A nanobody against an ester cyclase from Nisaea

The site on this ester cyclase from Nisaea asks one binder to satisfy two kinds of chemistry. Its loops expose hydrophobic side chains among backbone groups that can accept or donate hydrogen bonds, while a neighboring helix runs from leucine, proline and valine into glutamine and lysine. A binder must cover the nonpolar surface without burying polar groups unpaired. Every structure and effect described here is computed, and none has been confirmed by experiment.

Target sequence: MTNKEIVQRFNHACLAGGDAQVFDEIFHPDFVNHTTIPGMGSGIDSMRNAIFNLLHVGLSDIRVEIDDQLEEGDKVATRKRILARHTGTLAGVPATGRAVEINVYDIVRLKDGRYIEHWGLNTLPLVVQSLKNG

Starting nanobody: QVQLQESGGGLVQAGGSLRLSCAASGTDLDPFFMGWYRQAPGKERELVAGIYIGGTAIYADSVKGRFTISRDNAKNTVYLQMNSLKPEDTAVYYCAVIPANGTTTSREGLYWGQGTQVTVSS

This is the structural model for those sequences.
Amino acid sequence: MTNKEIVQRFNHACLAGGDAQVFDEIFHPDFVNHTTIPGMGSGIDSMRNAIFNLLHVGLSDIRVEIDDQLEEGDKVATRKRILARHTGTLAGVPATGRAVEINVYDIVRLKDGRYIEHWGLNTLPLVVQSLKNG
Amino acid sequence: QVQLQESGGGLVQAGGSLRLSCAASGTDLDPFFMGWYRQAPGKERELVAGIYIGGTAIYADSVKGRFTISRDNAKNTVYLQMNSLKPEDTAVYYCAVIPANGTTTSREGLYWGQGTQVTVSS
Repeated sequence: MTNKEIVQRFNHACLAGGDAQVFDEIFHPDFVNHTTIPGMGSGIDSMRNAIFNLLHVGLSDIRVEIDDQLEEGDKVATRKRILARHTGTLAGVPATGRAVEINVYDIVRLKDGRYIEHWGLNTLPLVVQSLKNG
Repeated sequence: QVQLQESGGGLVQAGGSLRLSCAASGTDLDPFFMGWYRQAPGKERELVAGIYIGGTAIYADSVKGRFTISRDNAKNTVYLQMNSLKPEDTAVYYCAVIPANGTTTSREGLYWGQGTQVTVSS
């Protein structure tokens, strides 16, 4: 698989699909997440907690639309949207039933076909604020 | 720009209590995350407790059962009630905020207070 295809597999099988077995295959043991949410950790656990204990708890019908992908050397940059419904508690906000769209830009570095570093920026905080207020 | 004002630090005997407060100003939106980190001499800054916009609280294992975090979204203020204090809790305590439009670990995503000293004597 190419580095871009590995990133596509992560987004569709793990992030959207919640497939823990594919998740366990994606990450290098030395993985570091430079962009994490407080309390989630900074290694593989940060991604596991964000996907399975935050997003999949608070959201259902999760889909990922990859809008753009660029690759240079061992890094893949992805512009994507996470589309879902707010059907559980998300960051302490009780379910509203509303459709949500989270915009995400991230960069991953791959080593030996596995994620070894991650940097990201996303609109989850803004989306949660909107769900709380309105 | 988000601005943070901490208060409530001081000197206390072991077994005592302190309550830290931090007010966030300079934003119209409720912060996504508000919390407390601490840094003892010669150690790295560590998360002590945090609370998300919807009220979910997180705690370091070393303070569970002794510390309680709460937030008042109307005032954009976070509180840390510290009970059963131990000498190892001695540190500078920093308020930290992720605004609604920020990220968790970038310089642009996390805003810090100036810190308040907590000293626990035996």

Numbering is sequential along each chain and follows no antibody scheme. Residues belong to the binder unless identified as the target's. At the outset, CDR1 faces the target helix, CDR2 lies along the target loop containing Ala91 and Gly92, and CDR3 reaches target Leu121 and Leu126. Several side chains gather around target Pro38. Each variant is compared with the working design, the best found up to that point.

F33L+T104V is predicted to destabilize binding. In CDR1, Leu33 still packs against target Pro38, as Phe33 does, and position 104 in CDR3 only grazes the target near Thr35 with either side chain. Leucine may cover the proline less well than a flat ring, but the contacts do not settle the cause.

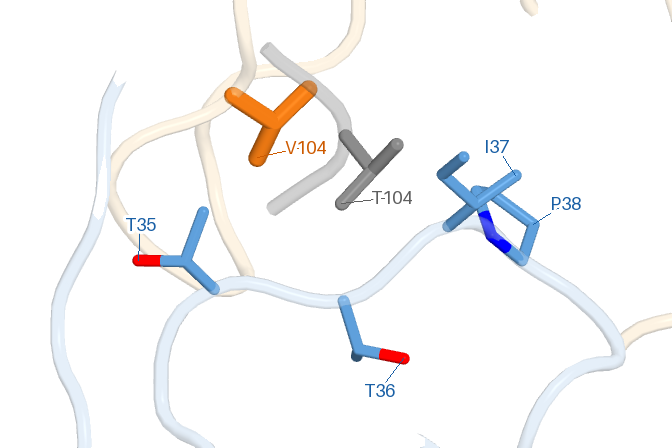
T104V near target Thr35, Thr36, Ile37 and Pro38, with the old side chain gray, the new one orange and target residues blue. Here and below, any dashes link polar atoms that lie close in one sampled model; the discussion ignores those that don't recur across predictions.

The F33G+P99L variant is modelled as a severely impaired binder, with no reliable pose. Glycine removes the ring that rests on target Pro38. Pro99 scarcely meets target Pro125, but its rigid backbone may help shape CDR3, so either substitution could be responsible.

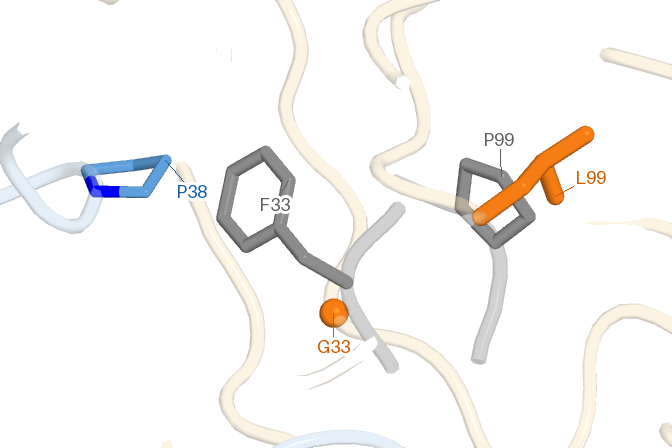
F33G+P99L laid onto the earlier design's pose, beside target Pro38.

F32L+Y52I appears highly unfavorable to predicted binding, and the complex cannot be placed with confidence. Phe32 in CDR1 spans target Ala91, Pro125 and Val128. Tyr52 in CDR2 packs against target Ile37 and Ala91 and hydrogen bonds to the target's Pro38 backbone. Smaller aliphatic groups probably cannot match the reach of these rings.

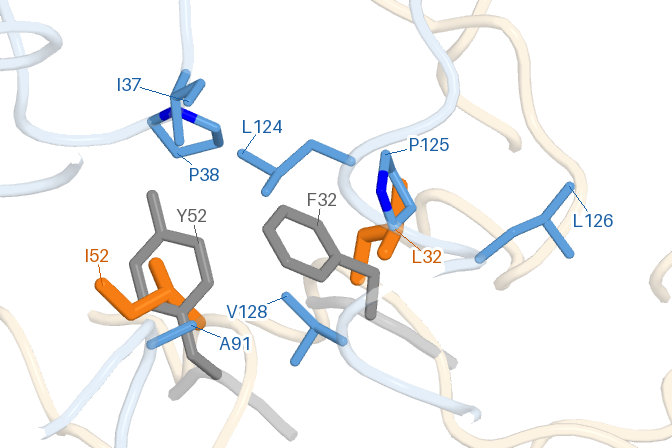
F32L+Y52I laid onto the earlier design's pose, with target Ile37, Pro38, Ala91, Pro125 and Val128.

D30Q+G55F brings a large loss in computed affinity and leaves the pose uncertain. Neutral glutamine cannot reproduce the salt bridge from Asp30 in CDR1 to target Lys132. Phenylalanine also adds bulk to CDR2 where Gly55 just brushes target Ala91 and Gly92.

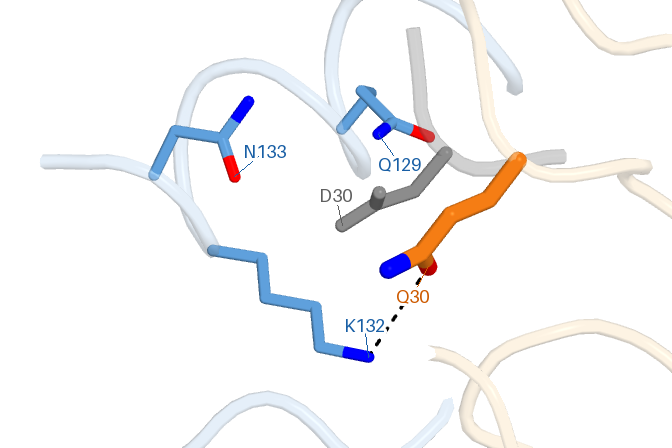
D30Q beside target Gln129, Lys132 and Asn133.

For this binder, I53L+A100E is expected to hinder binding. Leu53 in CDR2 retains the packing on target Gln129 and Lys132. In CDR3, however, Glu100 loses alanine's backbone hydrogen bond with target Leu126 and its packing on target Gln129. Leu29 and Thr103 lose contacts too. A charged side chain may fit poorly against this partly nonpolar helix.

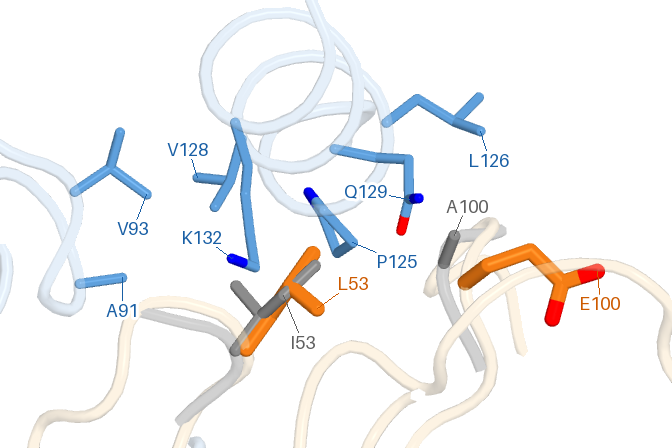
I53L+A100E near target Pro125, Leu126, Gln129 and Lys132.

Where F32L+I58L is made, predicted affinity falls steeply, and no dependable pose emerges. Ile58 in CDR2 packs on target Pro38, and leucine changes only its branching. The recurrence of F32L in a large loss suggests that the ring at 32 matters, although neither variant tests it alone.

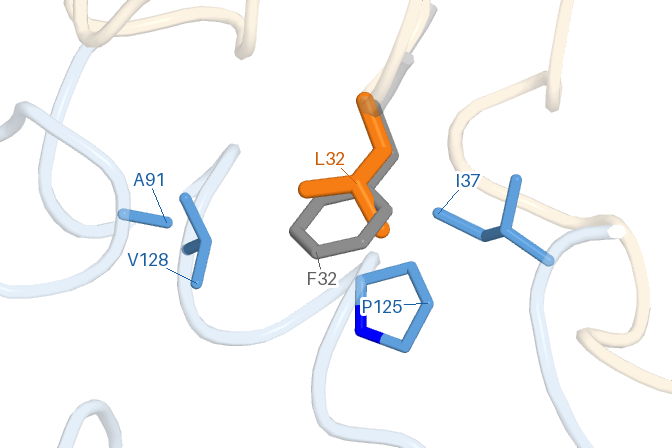
F32L among target Ile37, Ala91, Pro125 and Val128.

F33Y+G54R is predicted to be strongly destabilizing, again without a trustworthy pose. Tyrosine adds a hydroxyl to the ring that meets target Pro38. Gly54 in CDR2 shares a backbone hydrogen bond with target Ala91, and a long arginine side chain may obstruct so close an approach.

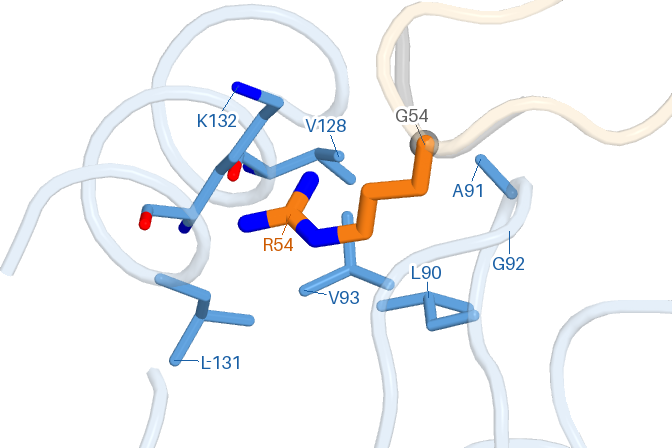
G54R laid onto the earlier design's pose, near target Ala91, Gly92 and Val93.

The F32W+R107S variant is modelled as an improved binder. Trp32 keeps the contacts with target Ala91, Pro125 and Val128 and adds target Leu124, as though the larger ring fills the hydrophobic patch more completely. In CDR3, Arg107 has no steady partner, whereas Ser107 forms a backbone hydrogen bond with target Thr36. Ile53 gains target Val128, while Ala100 loses its hydrogen bond. Either substitution may contribute, and both enter the working design.

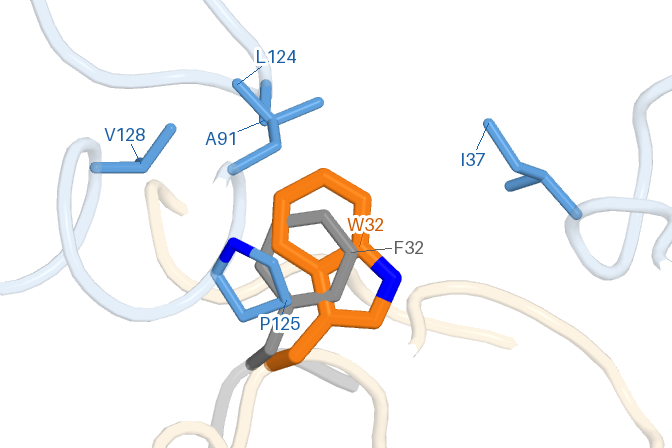
F32W among target Ile37, Ala91, Leu124, Pro125 and Val128.

Placed in this working design, D28R+G54R seems very unfavorable to predicted binding and yields no convincing pose. Asp28 in CDR1 has no steady contact to lose, though reversing its charge could matter near the target's Lys132. The return of G54R adds to the suspicion that the backbone pairing with target Ala91 depends on glycine.

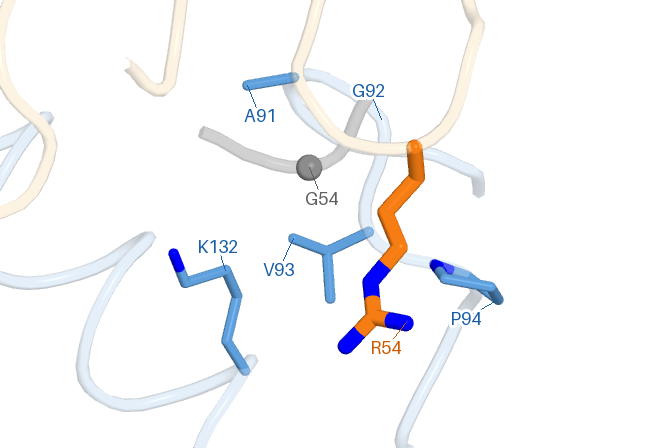
G54R beside target Ala91, Gly92, Val93 and Pro94.

Y52W+I58A gives essentially no change in computed affinity. Trp52 keeps target Ile37 and gains target Met40, but gives up target Ala91 and the hydrogen bond to target Pro38. Position 58, by now only in light contact, remains marginal as alanine. Phe33 shifts from target Pro38 to Ile37, and framework Tyr37 takes up packing and hydrogen bonding with that proline. Gains and losses apparently balance, and the working design is unchanged.

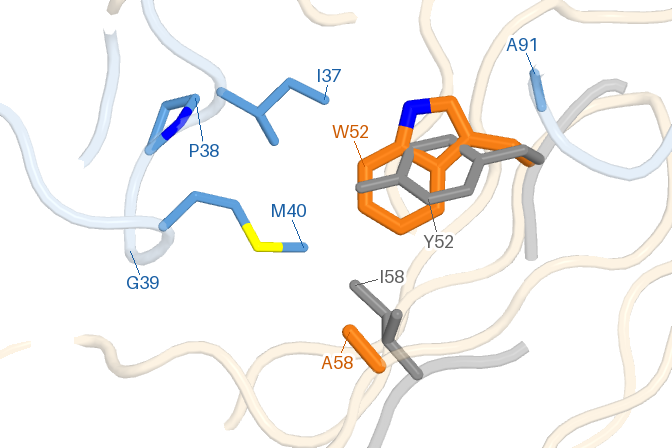
Y52W+I58A beside target Ile37, Pro38, Gly39, Met40 and Ala91.

I58Y+T103F is expected to help binding. Tyr58 packs against target Met40, where isoleucine only skims the loop. Phe103 in CDR3 exchanges threonine's backbone hydrogen bond with target Asn122 for packing on target Leu121. Phe33 moves onto target Ile37 and Met40, and Tyr37 replaces Tyr52 in bonding to the target's Pro38 backbone. Both new rings cover nonpolar side chains, a plausible source of the gain, and the pair is carried forward.

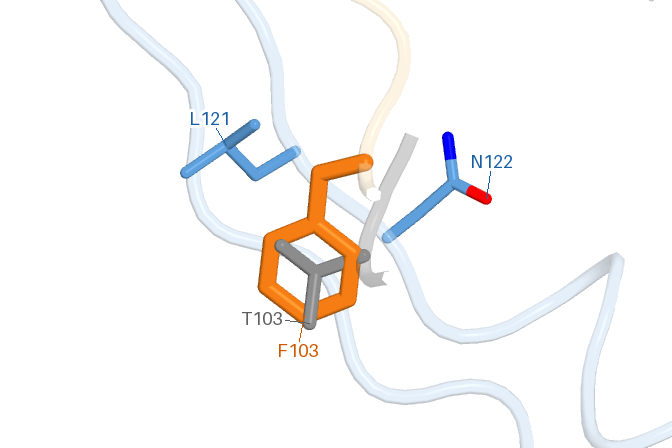
T103F beside target Leu121 and Asn122.

With D28Y+T56V, predicted affinity slips. Position 28 has no steady contact before or after. Valine resembles Thr56 of CDR2 in shape but lacks its hydroxyl, and the hydrogen bond to the backbone of target Gly92 disappears. That missing bond is the likelier explanation.

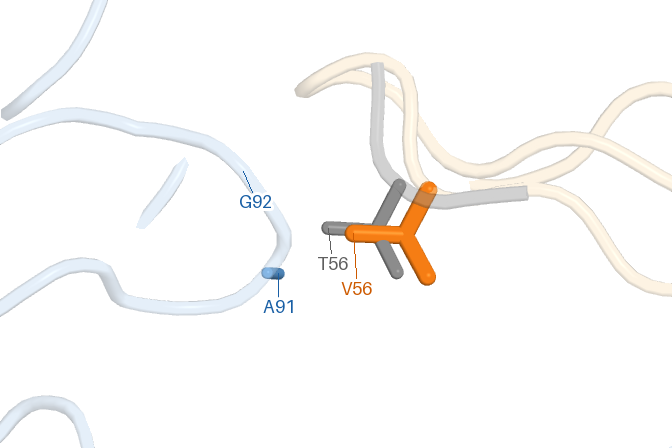
T56V beside target Ala91 and Gly92.

G55K+F103L is computed to destabilize binding. Lys55 adds packing on target Ala91 and a hydrogen bond to the backbone of target Asn53, but Leu103 barely reaches target Leu121. Among other shifts, Trp32 loses target Leu124 and Phe33 loses target Met40. The new contacts seem not to repay the lost aromatic packing.

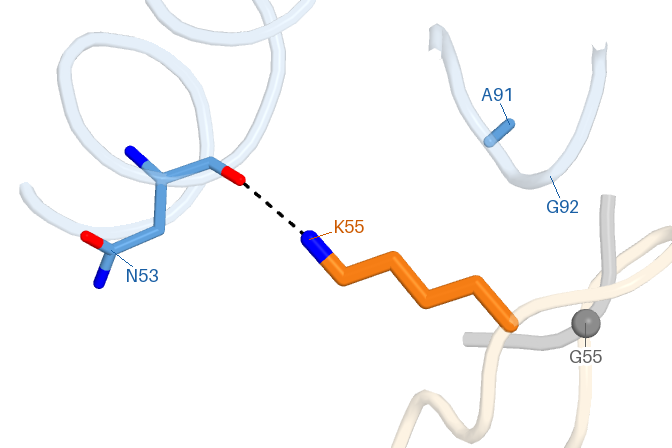
G55K near target Asn53, Ala91 and Gly92, with the old binder laid onto the new pose.

The L29G+Y52F variant is predicted to be an improved binder. Gly29 in CDR1 surrenders most of leucine's contact with target Gln129, but the Asp28 backbone now hydrogen bonds to that glutamine and Ala100 packs against it. Glycine may allow the loop to settle differently. Phe52 keeps target Ile37 and trades target Ala91 for Met40, which Phe33 releases. The hydroxyl at 52, no longer bonded to the target, appears dispensable. Both substitutions join the working design.

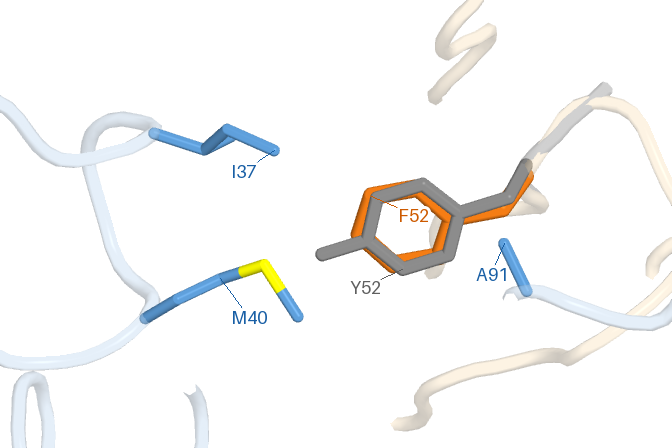
Y52F among target Ile37, Met40 and Ala91.

F33T+T105A appears markedly unfavorable to modelled binding. Threonine is too short to maintain the packing of Phe33 on target Ile37, and Tyr37 loses its hydrogen bond to target Pro38. The Asp28 bond to target Gln129 also goes. Position 105 in CDR3 makes only glancing contacts in either form, so the missing ring is the stronger suspect.

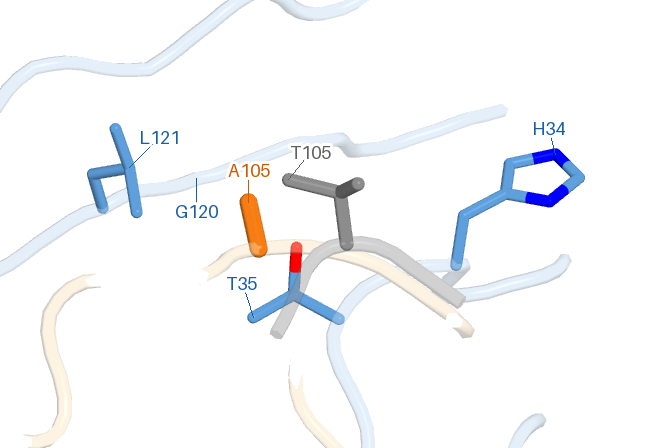
T105A near target His34, Thr35, Gly120 and Leu121.

G54R+G55Y produces a large loss in predicted affinity. Arg54 packs on target Gly92 and Tyr55 on target Ala91, but the backbone hydrogen bond from position 54 is lost. So are the Thr56 hydrogen bond and the packing of Ile53 on target Gln129 and Lys132. The added bulk probably displaces CDR2.

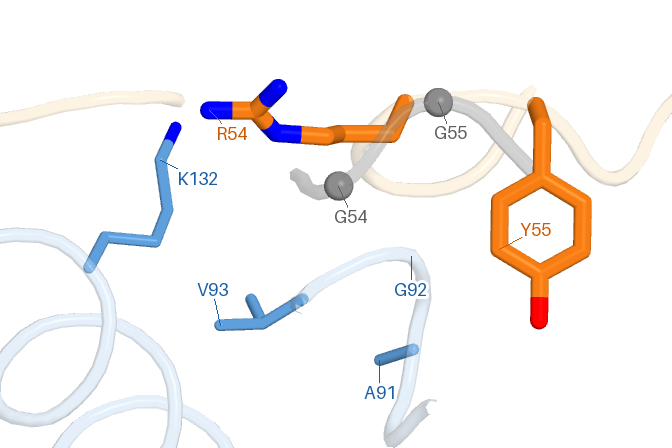
G54R+G55Y beside target Ala91, Gly92, Val93 and Lys132.

G55M+A100F is expected to hinder binding severely. Met55 hardly engages target Ala91, and Phe100 retains target Leu126 and Gln129 but loses target Pro125. The backbones of Asp28 and Asp30 both lose hydrogen bonds to target Gln129, and Trp32 leaves target Ala91. A large group at 100 may hold CDR1 away from the helix.

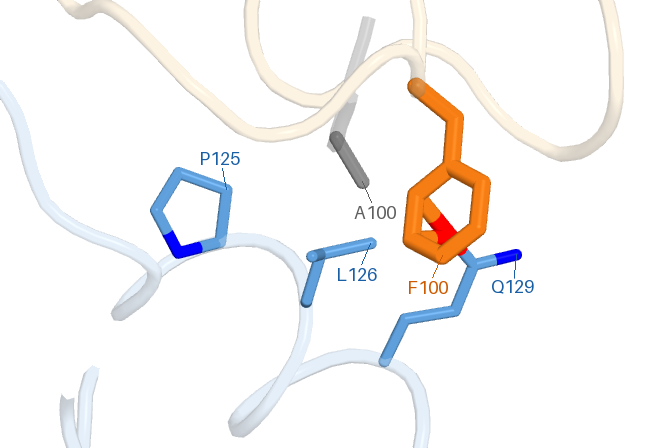
A100F against target Pro125, Leu126 and Gln129.

Where A100L+N101F is made, computed affinity declines. Leu100 keeps target Pro125 and Gln129, while Phe101 in CDR3 packs on target Leu126, which asparagine only grazes. The same two CDR1 hydrogen bonds to target Gln129 disappear, again suggesting that enlarging position 100 disturbs its neighbors.

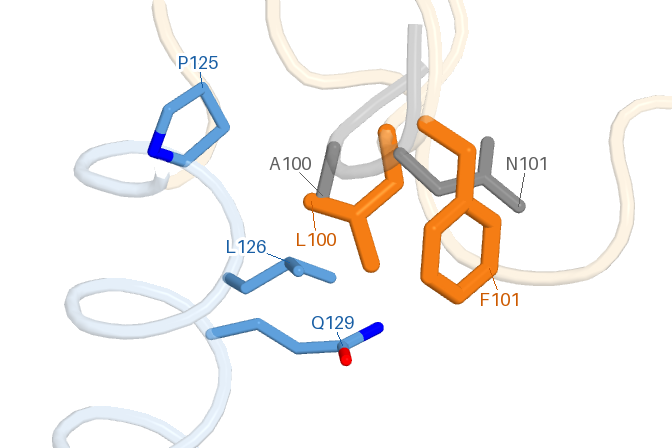
A100L+N101F against target Pro125, Leu126 and Gln129.

The best design overall carries L29G+F32W+Y52F+I58Y+T103F+R107S. It is predicted to bind far better than the starting nanobody, with a confidently modelled interface.

Final nanobody: QVQLQESGGGLVQAGGSLRLSCAASGTDGDPWFMGWYRQAPGKERELVAGIFIGGTAYYADSVKGRFTISRDNAKNTVYLQMNSLKPEDTAVYYCAVIPANGFTTSSEGLYWGQGTQVTVSS

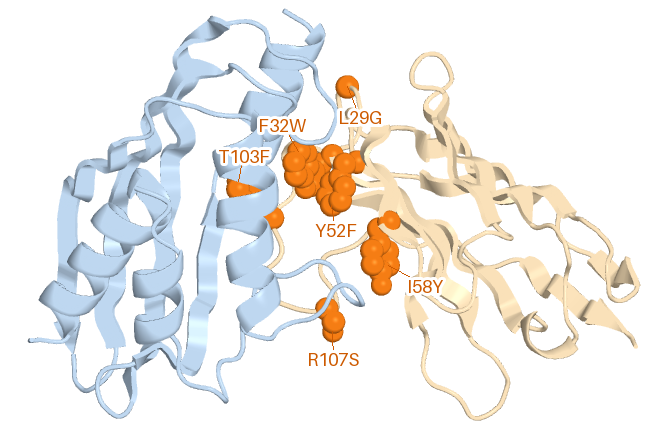
The whole final complex, with the target pale blue, the binder pale orange and side chains that differ from the start as orange spheres.

Because the substitutions come in pairs, preferences at single positions remain inferences. The predictions favor aromatic rings over the target's nonpolar surfaces: Trp32 on target Ala91, Leu124, Pro125 and Val128, Phe33 and Phe52 on target Ile37, Phe52 and Tyr58 on target Met40, and Phe103 on target Leu121. Framework Tyr37, together with Ser107 and Leu110 in CDR3, surrounds target Pro38.

They also favor keeping the polar anchors, with Asp30 paired to target Lys132, Thr56 bonded to target Gly92, and the CDR1 backbone bonded to target Gln129. Small residues appear to suit the close approaches, namely glycine at 29, 54 and 55 and alanine at 100. The changes to avoid, on these predictions, are shrinking the rings at 32, 33 and 103, removing the charge at 30 or the hydroxyl at 56, and adding bulk at 54, 55 or 100, even when the larger side chain makes a contact of its own.